# Editing a nanobody against an ArsR family transcriptional regulator

Our target is an ArsR family transcriptional regulator from the TACK group.

Target sequence: MSNSFLENPENEIEVLMGDIVRVLGLLLGRLWLSELCSEVSAFRTSLGRPQDFSEKDLKNAIKRLEDLKIVSVEEGLRATFGAPEQDFLVGLNVAVPIIEFLSKDEDVKRYRLLLKGS

Starting nanobody, numbered sequentially along the chain: EVQLQASGGGLVQPGGSLRLSCAASGITVSDYSMSWYRQAPGKQREVVATIFSKGGIYYQDSVEGRFTISRDMAKNTVYLQMNSLKPEDTAVYFCNAKTFEYGYQDYWGQGTQVTVSS

A model of the two together, with the target as the first chain:
Amino acid sequence: MSNSFLENPENEIEVLMGDIVRVLGLLLGRLWLSELCSEVSAFRTSLGRPQDFSEKDLKNAIKRLEDLKIVSVEEGLRATFGAPEQDFLVGLNVAVPIIEFLSKDEDVKRYRLLLKGS
Amino acid sequence: EVQLQASGGGLVQPGGSLRLSCAASGITVSDYSMSWYRQAPGKQREVVATIFSKGGIYYQDSVEGRFTISRDMAKNTVYLQMNSLKPEDTAVYFCNAKTFEYGYQDYWGQGTQVTVSS
């Protein structure tokens, strides 16, 4: 099953892959690559978990998700307060099994409650 | 080893033209989002023009209609044709290559000075 990393990650890259899918699901399915590191860090911190991953590992996890066709990565220009910056837009390819998993996922449920309680 | 060799800068009068070249080695320019950035003294570096790997082109508003980005696959080179130059175009111009296709990569060339002065 190509989505087994969501329930039974076998290594740190697969844990990151699961975190990325959860964060994308929570945040309307699309984030810029430059934003994703801080959003995954915030997700882990809010759940009381270590932030001991590198940008390199995160980018590797995104690449594996793209290879599995779970996310799409598109080049683009991200608006800033100043000049736009070249970046990559990471989007969740929404499928029924992913939607069903996220709807029941305890980490997603907990994080949503923390966002609302703020 | 990846190298981006920028050249073609110089001193030119207002209304004049210059052509910048970015010769790439170690990468194939068509696999990358290729951009020209510029930085004037005391200002933030800003994207001037981008030719995306799939061929789409972006220009900053202040240069659209005056500047043309292009690439020559046979020479593995990206060009910036700069026409109707103005004093506000004075800056160091940098070539940049970004991709996610082979994992995240972000390469910068050394700058080439463009000075527009009467």
């Amino acid at each position: 099953m190509s989505n087994s990393f969501l329930e039974n990650p076998e290594n740190e890259i697969e844990v990151l892959m699961g975190d990325i899918v959860r964060v994308l699901g929570l945040l309307l399915g699309r984030l810029w690559l430059s934003e994703l590191c801080s959003e995954v860090s915030a997700f882990r911190t809010s759940l009381g978990r270590p932030q001991d991953f590198s940008e390199k590992d995160l980018k590797n996890a995104i690449k594996r998700l793209e290879d599995l066709k779970i996310v799409s990565v598109e080049e683009g220009l991200r608006a800033t307060f100043g000049a736009p910056e070249q970046d990559f837009l990471v989007g969740l390819n929404v499928a029924v099994p992913i939607i069903e998993f996220l709807s029941k996922d305890e980490d997603v449920k907990r994080y949503r409650l923390l966002l609302k309680g703020s | 080893e990846v190298q981006l060799q920028a050249s073609g800068g110089g001193l030119v009068q207002p209304g004049g033209s210059l052509r910048l070249s970015c010769a790439a080695s170690g990468i194939t320019v068509s696999d990358y989002s290729m951009s020209w950035y510029r930085q004037a003294p005391g200002k933030q570096r800003e994207v001037v023009a981008t030719i995306f790997s799939k061929g789409g082109i972006y220009y900053q508003d202040s240069v659209e209609g005056r500047f043309t980005i292009s690439r020559d696959m046979a020479k593995n080179t990206v060009y910036l044709q700069m026409n109707s130059l103005k004093p506000e175009d004075t800056a160091v111009y940098f070539c940049n290559a970004k991709t996610f296709e082979y994992g995240y990569q972000d390469y910068w060339g050394q700058g080439t000075q463009v000075t527009v002065s009467s």

Nothing here is measured: every structure and every effect on binding is a computed prediction.

## Round 1: Ser53 to Ala

We begin with Ser53 to Ala in the binder's CDR2, and predicted affinity worsens. Serine makes both side-chain and backbone hydrogen bonds to the target's Glu75. Alanine lacks the hydroxyl, and the variant finds no reliable pose. Losing polarity beside that carboxylate may be the cause.

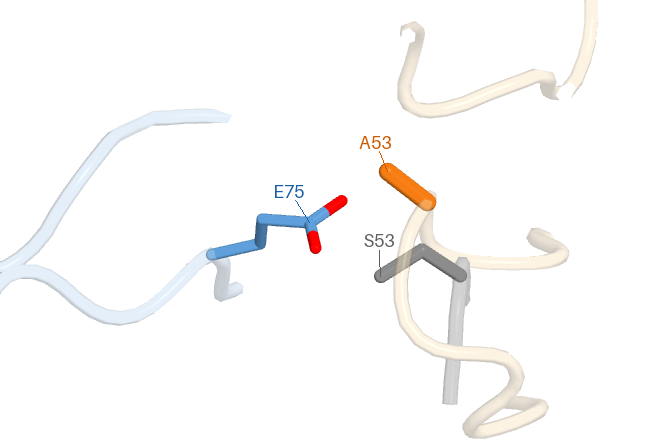
Ser53 to Ala beside the target's Glu75, with the old side chain gray, the new one orange and target residues blue. These views use one predicted model apiece and draw its polar contacts as dashes; the text follows the consensus of the predictions, so the two can differ.

## Round 2: Thr99 to Val

Compared with the baseline, our best design so far, the binder carrying Thr99 to Val shows a large loss of predicted affinity. This CDR3 threonine only grazes the target's Phe88, yet swapping its hydroxyl for a methyl leaves the pose uncertain. The contacts don't explain that; perhaps the hydroxyl supports the loop's shape.

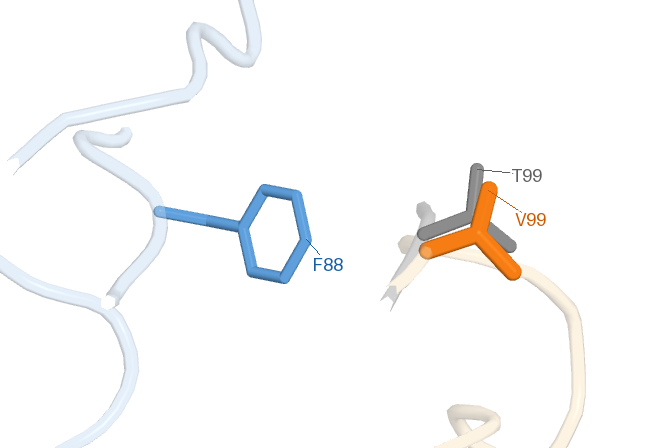
Thr99 to Val, with the target's Phe88.

## Round 3: Phe52 to Leu

With Phe52 to Leu in CDR2, the binder is predicted to outperform the baseline. The ring lies against the target's Glu75, Gly76 and Leu77, while leucine keeps only Glu75. But elsewhere the binder's Ser33 gains a hydrogen bond to Glu75, and its Val47 and Thr50 reach the target's Ala83 and Leu77, respectively. A smaller side chain may let the surrounding surface settle closer. We carry Leu52 forward.

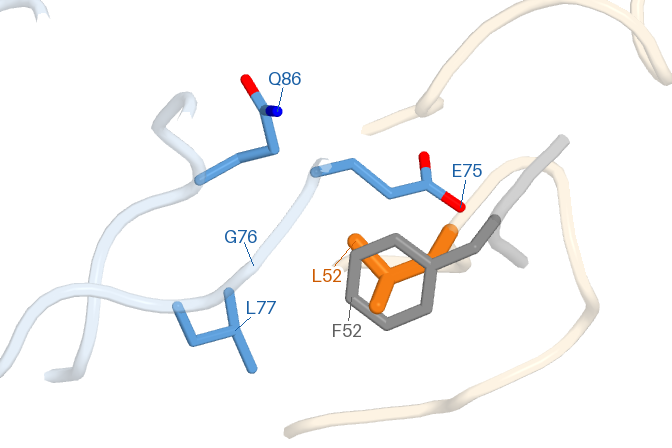
Phe52 to Leu, with the target's Glu75, Gly76, Leu77 and Gln86.

## Round 4: Ser33 to Gly

Let's talk about Ser33 to Gly in CDR1. It helps predicted binding. Serine hydrogen-bonds to the target's Glu75 and rests against Gln86; glycine hardly reaches either. Around Gln86, the binder's Thr50 loses contact, but Leu52 gains it and Lys98 forms a backbone hydrogen bond. Making room seems to be worth more than serine's own bond. Gly33 joins the baseline.

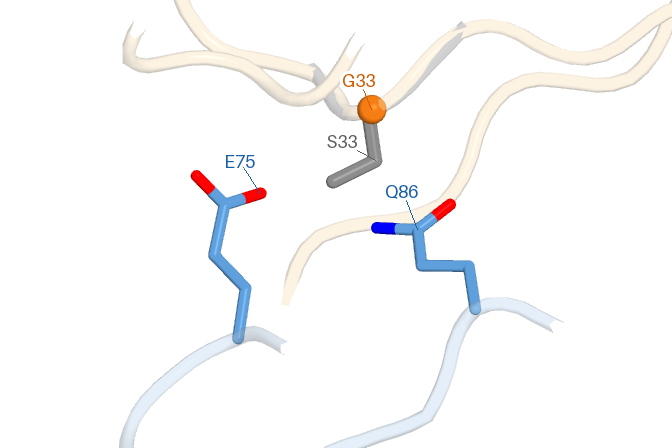
Ser33 to Gly, with the target's Glu75 and Gln86.

## Round 5: Tyr58 to Glu and Tyr104 to Gly

Next come Tyr58 to Glu in CDR2 and Tyr104 to Gly in CDR3. Predicted affinity falls sharply. Glu58 keeps tyrosine's contact with the target's Leu77 and adds Pro84, though it brings charge to a nonpolar patch. Tyr104 covers the target's Leu33, Lys59 and Phe88, whereas glycine just brushes Lys59. The binder's Lys98 also loses its hydrogen bond. I suspect the missing ring, but we can't separate the edits.

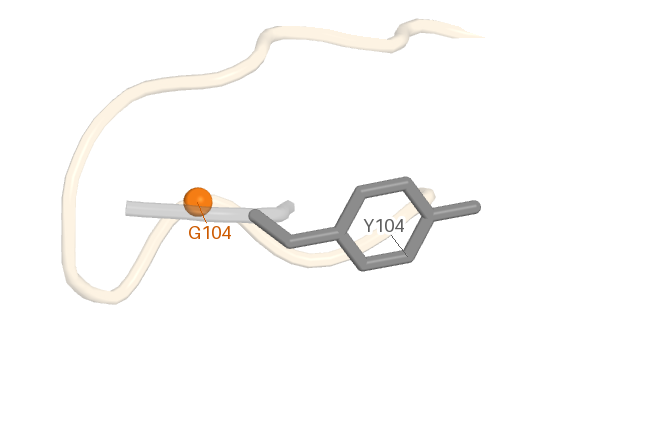
Tyr104 to Gly, with the old binder laid onto the new pose and no target residue close enough to draw.

## Round 6: Ser53 to Arg

Against the baseline, Ser53 to Arg brings essentially no change in predicted affinity. Arginine keeps the backbone hydrogen bond to the target's Glu75 but not the side-chain one, while the binder's Leu52 and Tyr58 pick up Leu77 and Pro84. So serine's side-chain bond looks dispensable here. Recalling alanine, this position may simply prefer something polar. We keep serine.

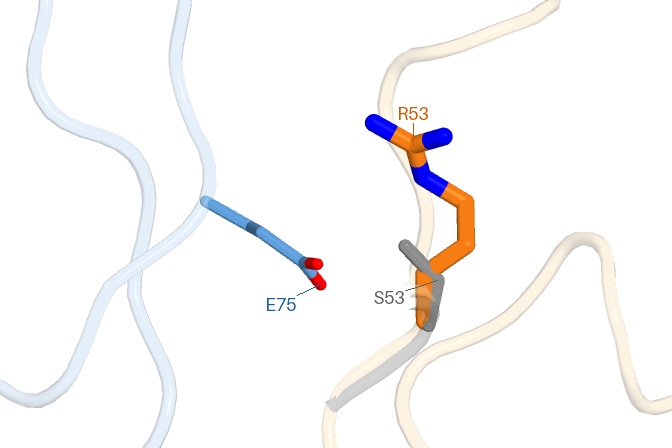
Ser53 to Arg, with the target's Glu75.

## Round 7: Leu52 to Arg and Tyr104 to Gln

With Leu52 to Arg and Tyr104 to Gln in place, the binder is predicted to fall far below the baseline. Leucine's packing against the target's Glu75 and Gln86, and tyrosine's against Leu33, Lys59 and Phe88, give way to no dependable pose at all. Both edits put strongly polar groups at packing positions, and either could be responsible.

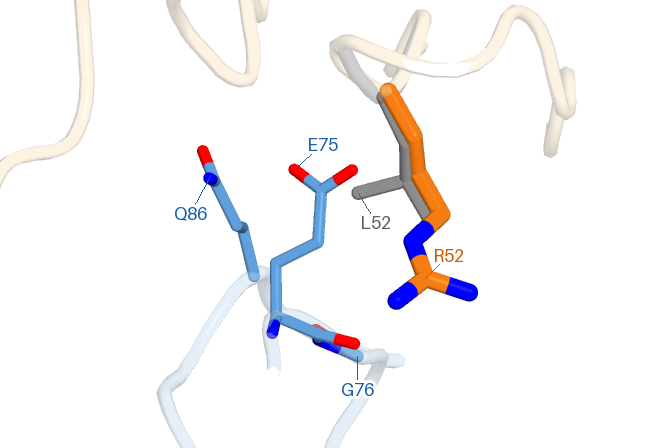
Leu52 to Arg, with the variant laid onto the earlier design's pose beside the target's Glu75, Gly76 and Gln86.

## Round 8: Lys98 to Ser and Thr99 to Val

Let's take Lys98 to Ser with Thr99 to Val, both in CDR3. They badly hurt predicted binding, and the pose becomes uncertain. Besides its backbone bond, Lys98 lies along the target's Gln86 and Phe88, a reach serine lacks. But Val99 alone was already very costly, so we can't assign the loss to serine.

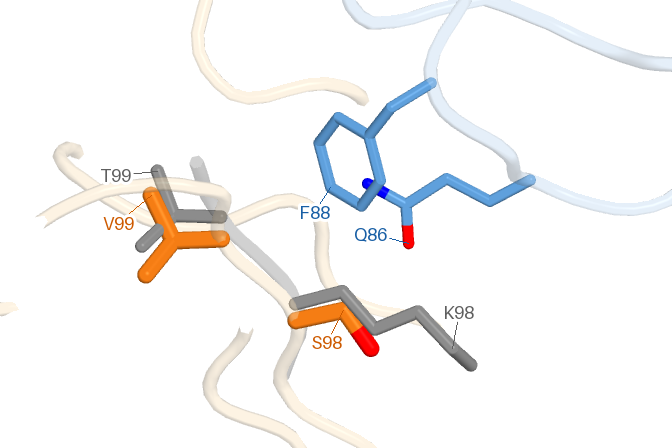
Lys98 to Ser and Thr99 to Val, with the target's Gln86 and Phe88.

## Round 9: Gly103 to Ser

Now Gly103 to Ser, also in CDR3. Predicted affinity worsens. Glycine skims the target's Lys63, and serine holds no lasting contact. So small a difference explains little; the loop may need backbone angles that glycine adopts most easily.

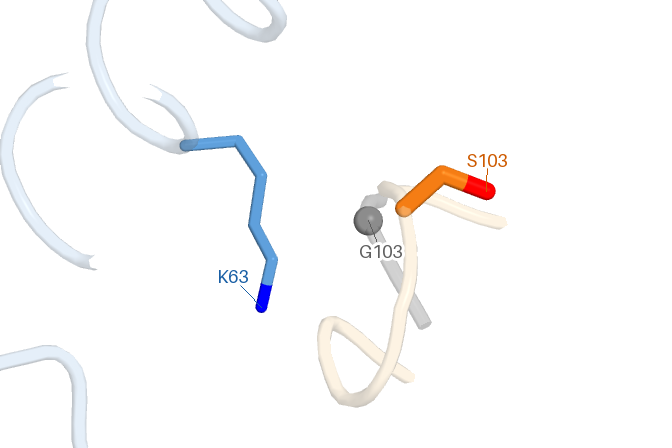
Gly103 to Ser, with the target's Lys63.

## Round 10: Gly103 to Ile

Relative to the baseline, Gly103 to Ile shows a steep loss of predicted affinity. Instead of glycine's faint contact with the target's Lys63, we get no trustworthy pose. Isoleucine is bulky and branches near the backbone, so doing worse than serine fits a loop with little room or freedom to spare.

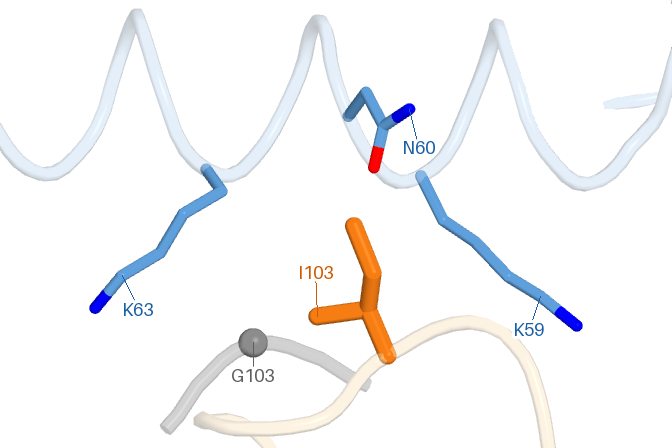
Gly103 to Ile, with the variant laid onto the earlier design's pose beside the target's Lys59, Asn60 and Lys63.

## Round 11: Gly103 to Lys and Tyr104 to Arg

With Gly103 to Lys and Tyr104 to Arg, the binder is expected to underperform the baseline by a wide margin. Lys103 makes no stable contact, and Arg104 gives up the target's Leu33 and Phe88, only grazing Lys59. The binder's Lys54 and Lys98 lose their backbone bonds to Glu75 and Gln86. Repulsion from the target's lysines may add to the lost glycine and ring.

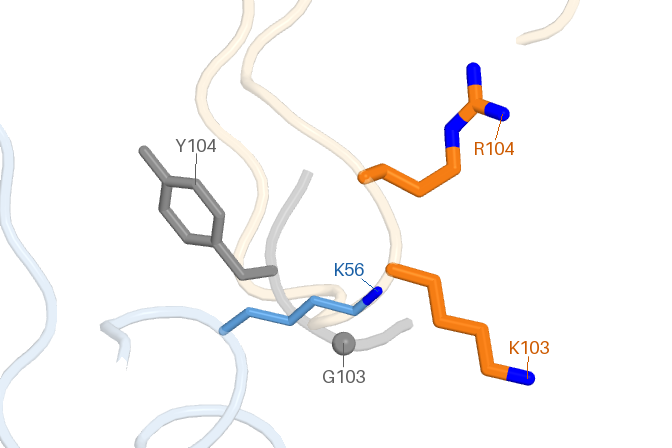
Gly103 to Lys and Tyr104 to Arg, with the old binder laid onto the new pose beside the target's Lys56.

## Round 12: Lys98 to Tyr and Tyr104 to Asp

Consider Lys98 to Tyr with Tyr104 to Asp. They greatly hurt predicted binding. Both original residues lean on the target's Phe88, and the variant has no credible pose. Aspartate might seem a partner for the target's Lys59, but it is poorly suited to covering Leu33 and Phe88. Tyr98 could also crowd the site.

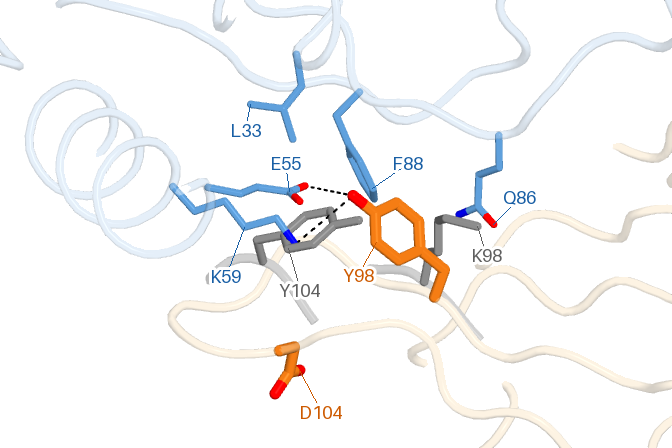
Lys98 to Tyr and Tyr104 to Asp, with the target's Leu33, Glu55, Lys59, Gln86 and Phe88.

## Round 13: Tyr104 to Phe

Here is Tyr104 to Phe on its own. Predicted affinity drops. The ring still meets the target's Leu33, Lys59 and Phe88, but the binder's Phe100 loses Leu33, and Lys98 loses its bond to Gln86. The tyrosine hydroxyl may help position CDR3, though we see no hydrogen bond from it to the target.

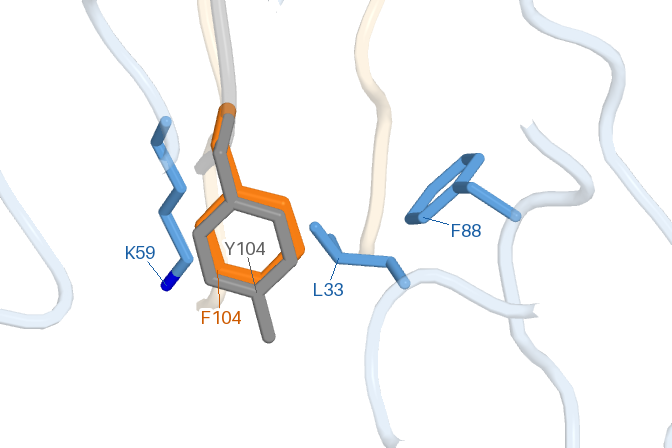
Tyr104 to Phe, with the target's Leu33, Lys59 and Phe88.

## Round 14: Tyr58 to Phe

Compared with the baseline, Tyr58 to Phe leaves predicted affinity about the same. Phenylalanine keeps the target's Leu77 and adds Pro84, and the binder's Leu52 also reaches Leu77. On this nonpolar patch, the hydroxyl seems unnecessary. The baseline keeps tyrosine.

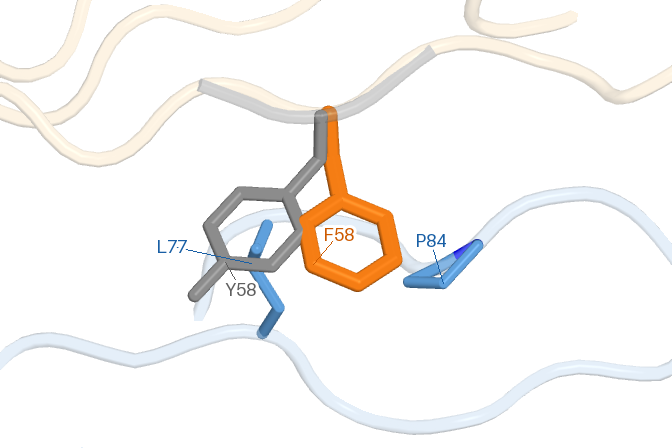
Tyr58 to Phe, with the target's Leu77 and Pro84.

## Round 15: Leu52 to Val

With Leu52 to Val, the binder is predicted to trail the baseline. Valine still touches the target's Glu75 but loses Gln86, as does the backbone bond from the binder's Lys98. Smaller isn't always better: leucine seems to fit between too much bulk and too little reach.

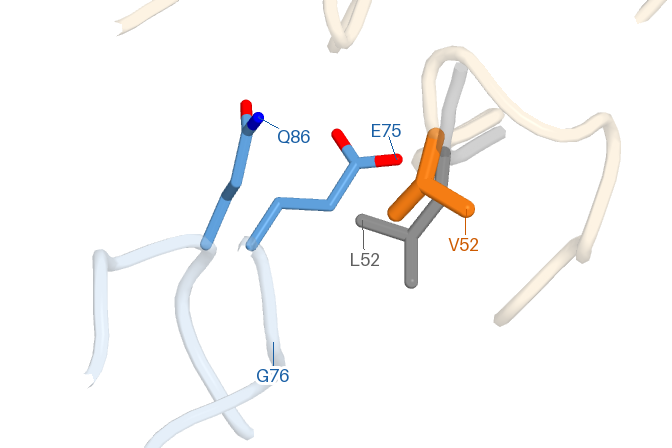
Leu52 to Val, with the target's Glu75, Gly76 and Gln86.

## Round 16: Ser35 to His

Let's look at Ser35 to His in CDR1. It hurts predicted binding. Serine scarcely meets the target's Gln86, while histidine presses against it and makes a hydrogen bond. Yet the binder's Lys98 loses its own bond to Gln86, and Thr50 loses Leu77. The new bulk probably disturbs more than it adds.

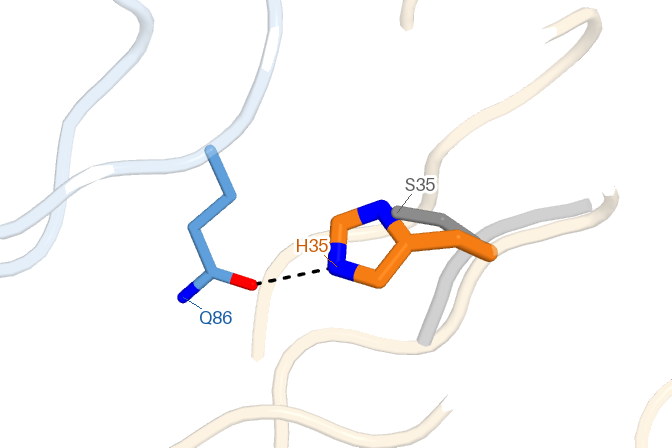
Ser35 to His, with the target's Gln86.

## Round 17: Tyr58 to Val and Glu101 to Arg

We turn to Tyr58 to Val in CDR2 and Glu101 to Arg in CDR3. Predicted affinity improves. Valine keeps the target's Leu77 and adds Pro84, and the binder's Leu52 replaces Thr50 against Leu77. Glu101 is only just in reach of the target's Lys63, whereas Arg101 makes a backbone hydrogen bond to it. The starting design had that bond with glutamate, so it may reflect loop placement more than charge. We can't credit either edit alone, and we keep both.

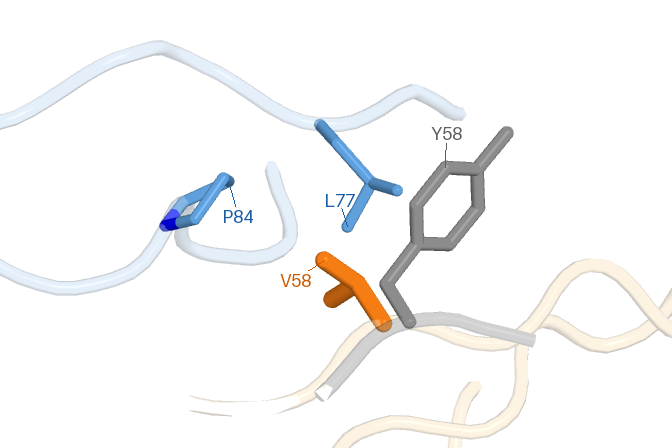
Tyr58 to Val, with the target's Leu77 and Pro84.

## The final design

The best design carries Ser33 to Gly, Phe52 to Leu, Tyr58 to Val and Glu101 to Arg. It is predicted to bind far better than the start, with a confidently modelled interface.

Final sequence: EVQLQASGGGLVQPGGSLRLSCAASGITVSDYGMSWYRQAPGKQREVVATILSKGGIVYQDSVEGRFTISRDMAKNTVYLQMNSLKPEDTAVYFCNAKTFRYGYQDYWGQGTQVTVSS

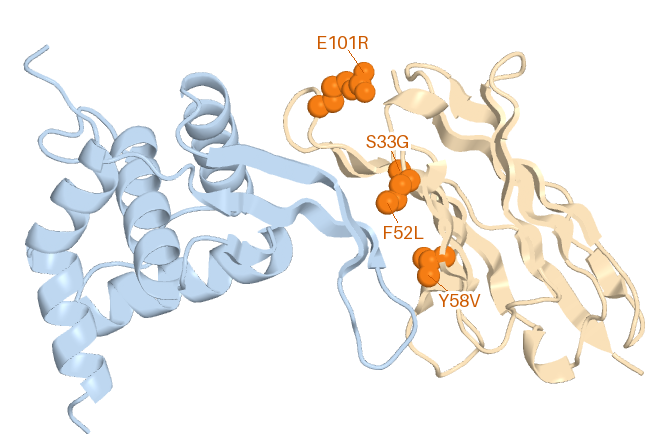
The final complex, with the target pale blue, the binder pale orange and side chains that differ from the start as orange spheres.

## What this target wants

Where the target's helices meet its strands, the predictions favor aromatic cover from CDR3. The binder's Phe100, which we never edit, contacts the target's Leu33, Ile62, Lys63, Glu66, Val73 and Phe88. Beside it, position 104 does best as tyrosine. The binder's Lys98 lies along Gln86 and Phe88, and Arg101 makes a backbone bond to Lys63.

Along the target's strands, the predictions favor leucine at binder position 52, a polar residue at 53 beside Glu75, and small residues at 33 and 35 near Gln86. Nonpolar side chains suit position 58, against the target's Leu77 and Pro84, while the framework's Val47 and Gln60 meet its Ala83.

The predictions argue against replacing the binder's Gly103, Thr99 or Tyr104, even though the first two hardly touch the target. They also caution against crowding the target's Gln86: a new hydrogen bond there can cost more than it brings.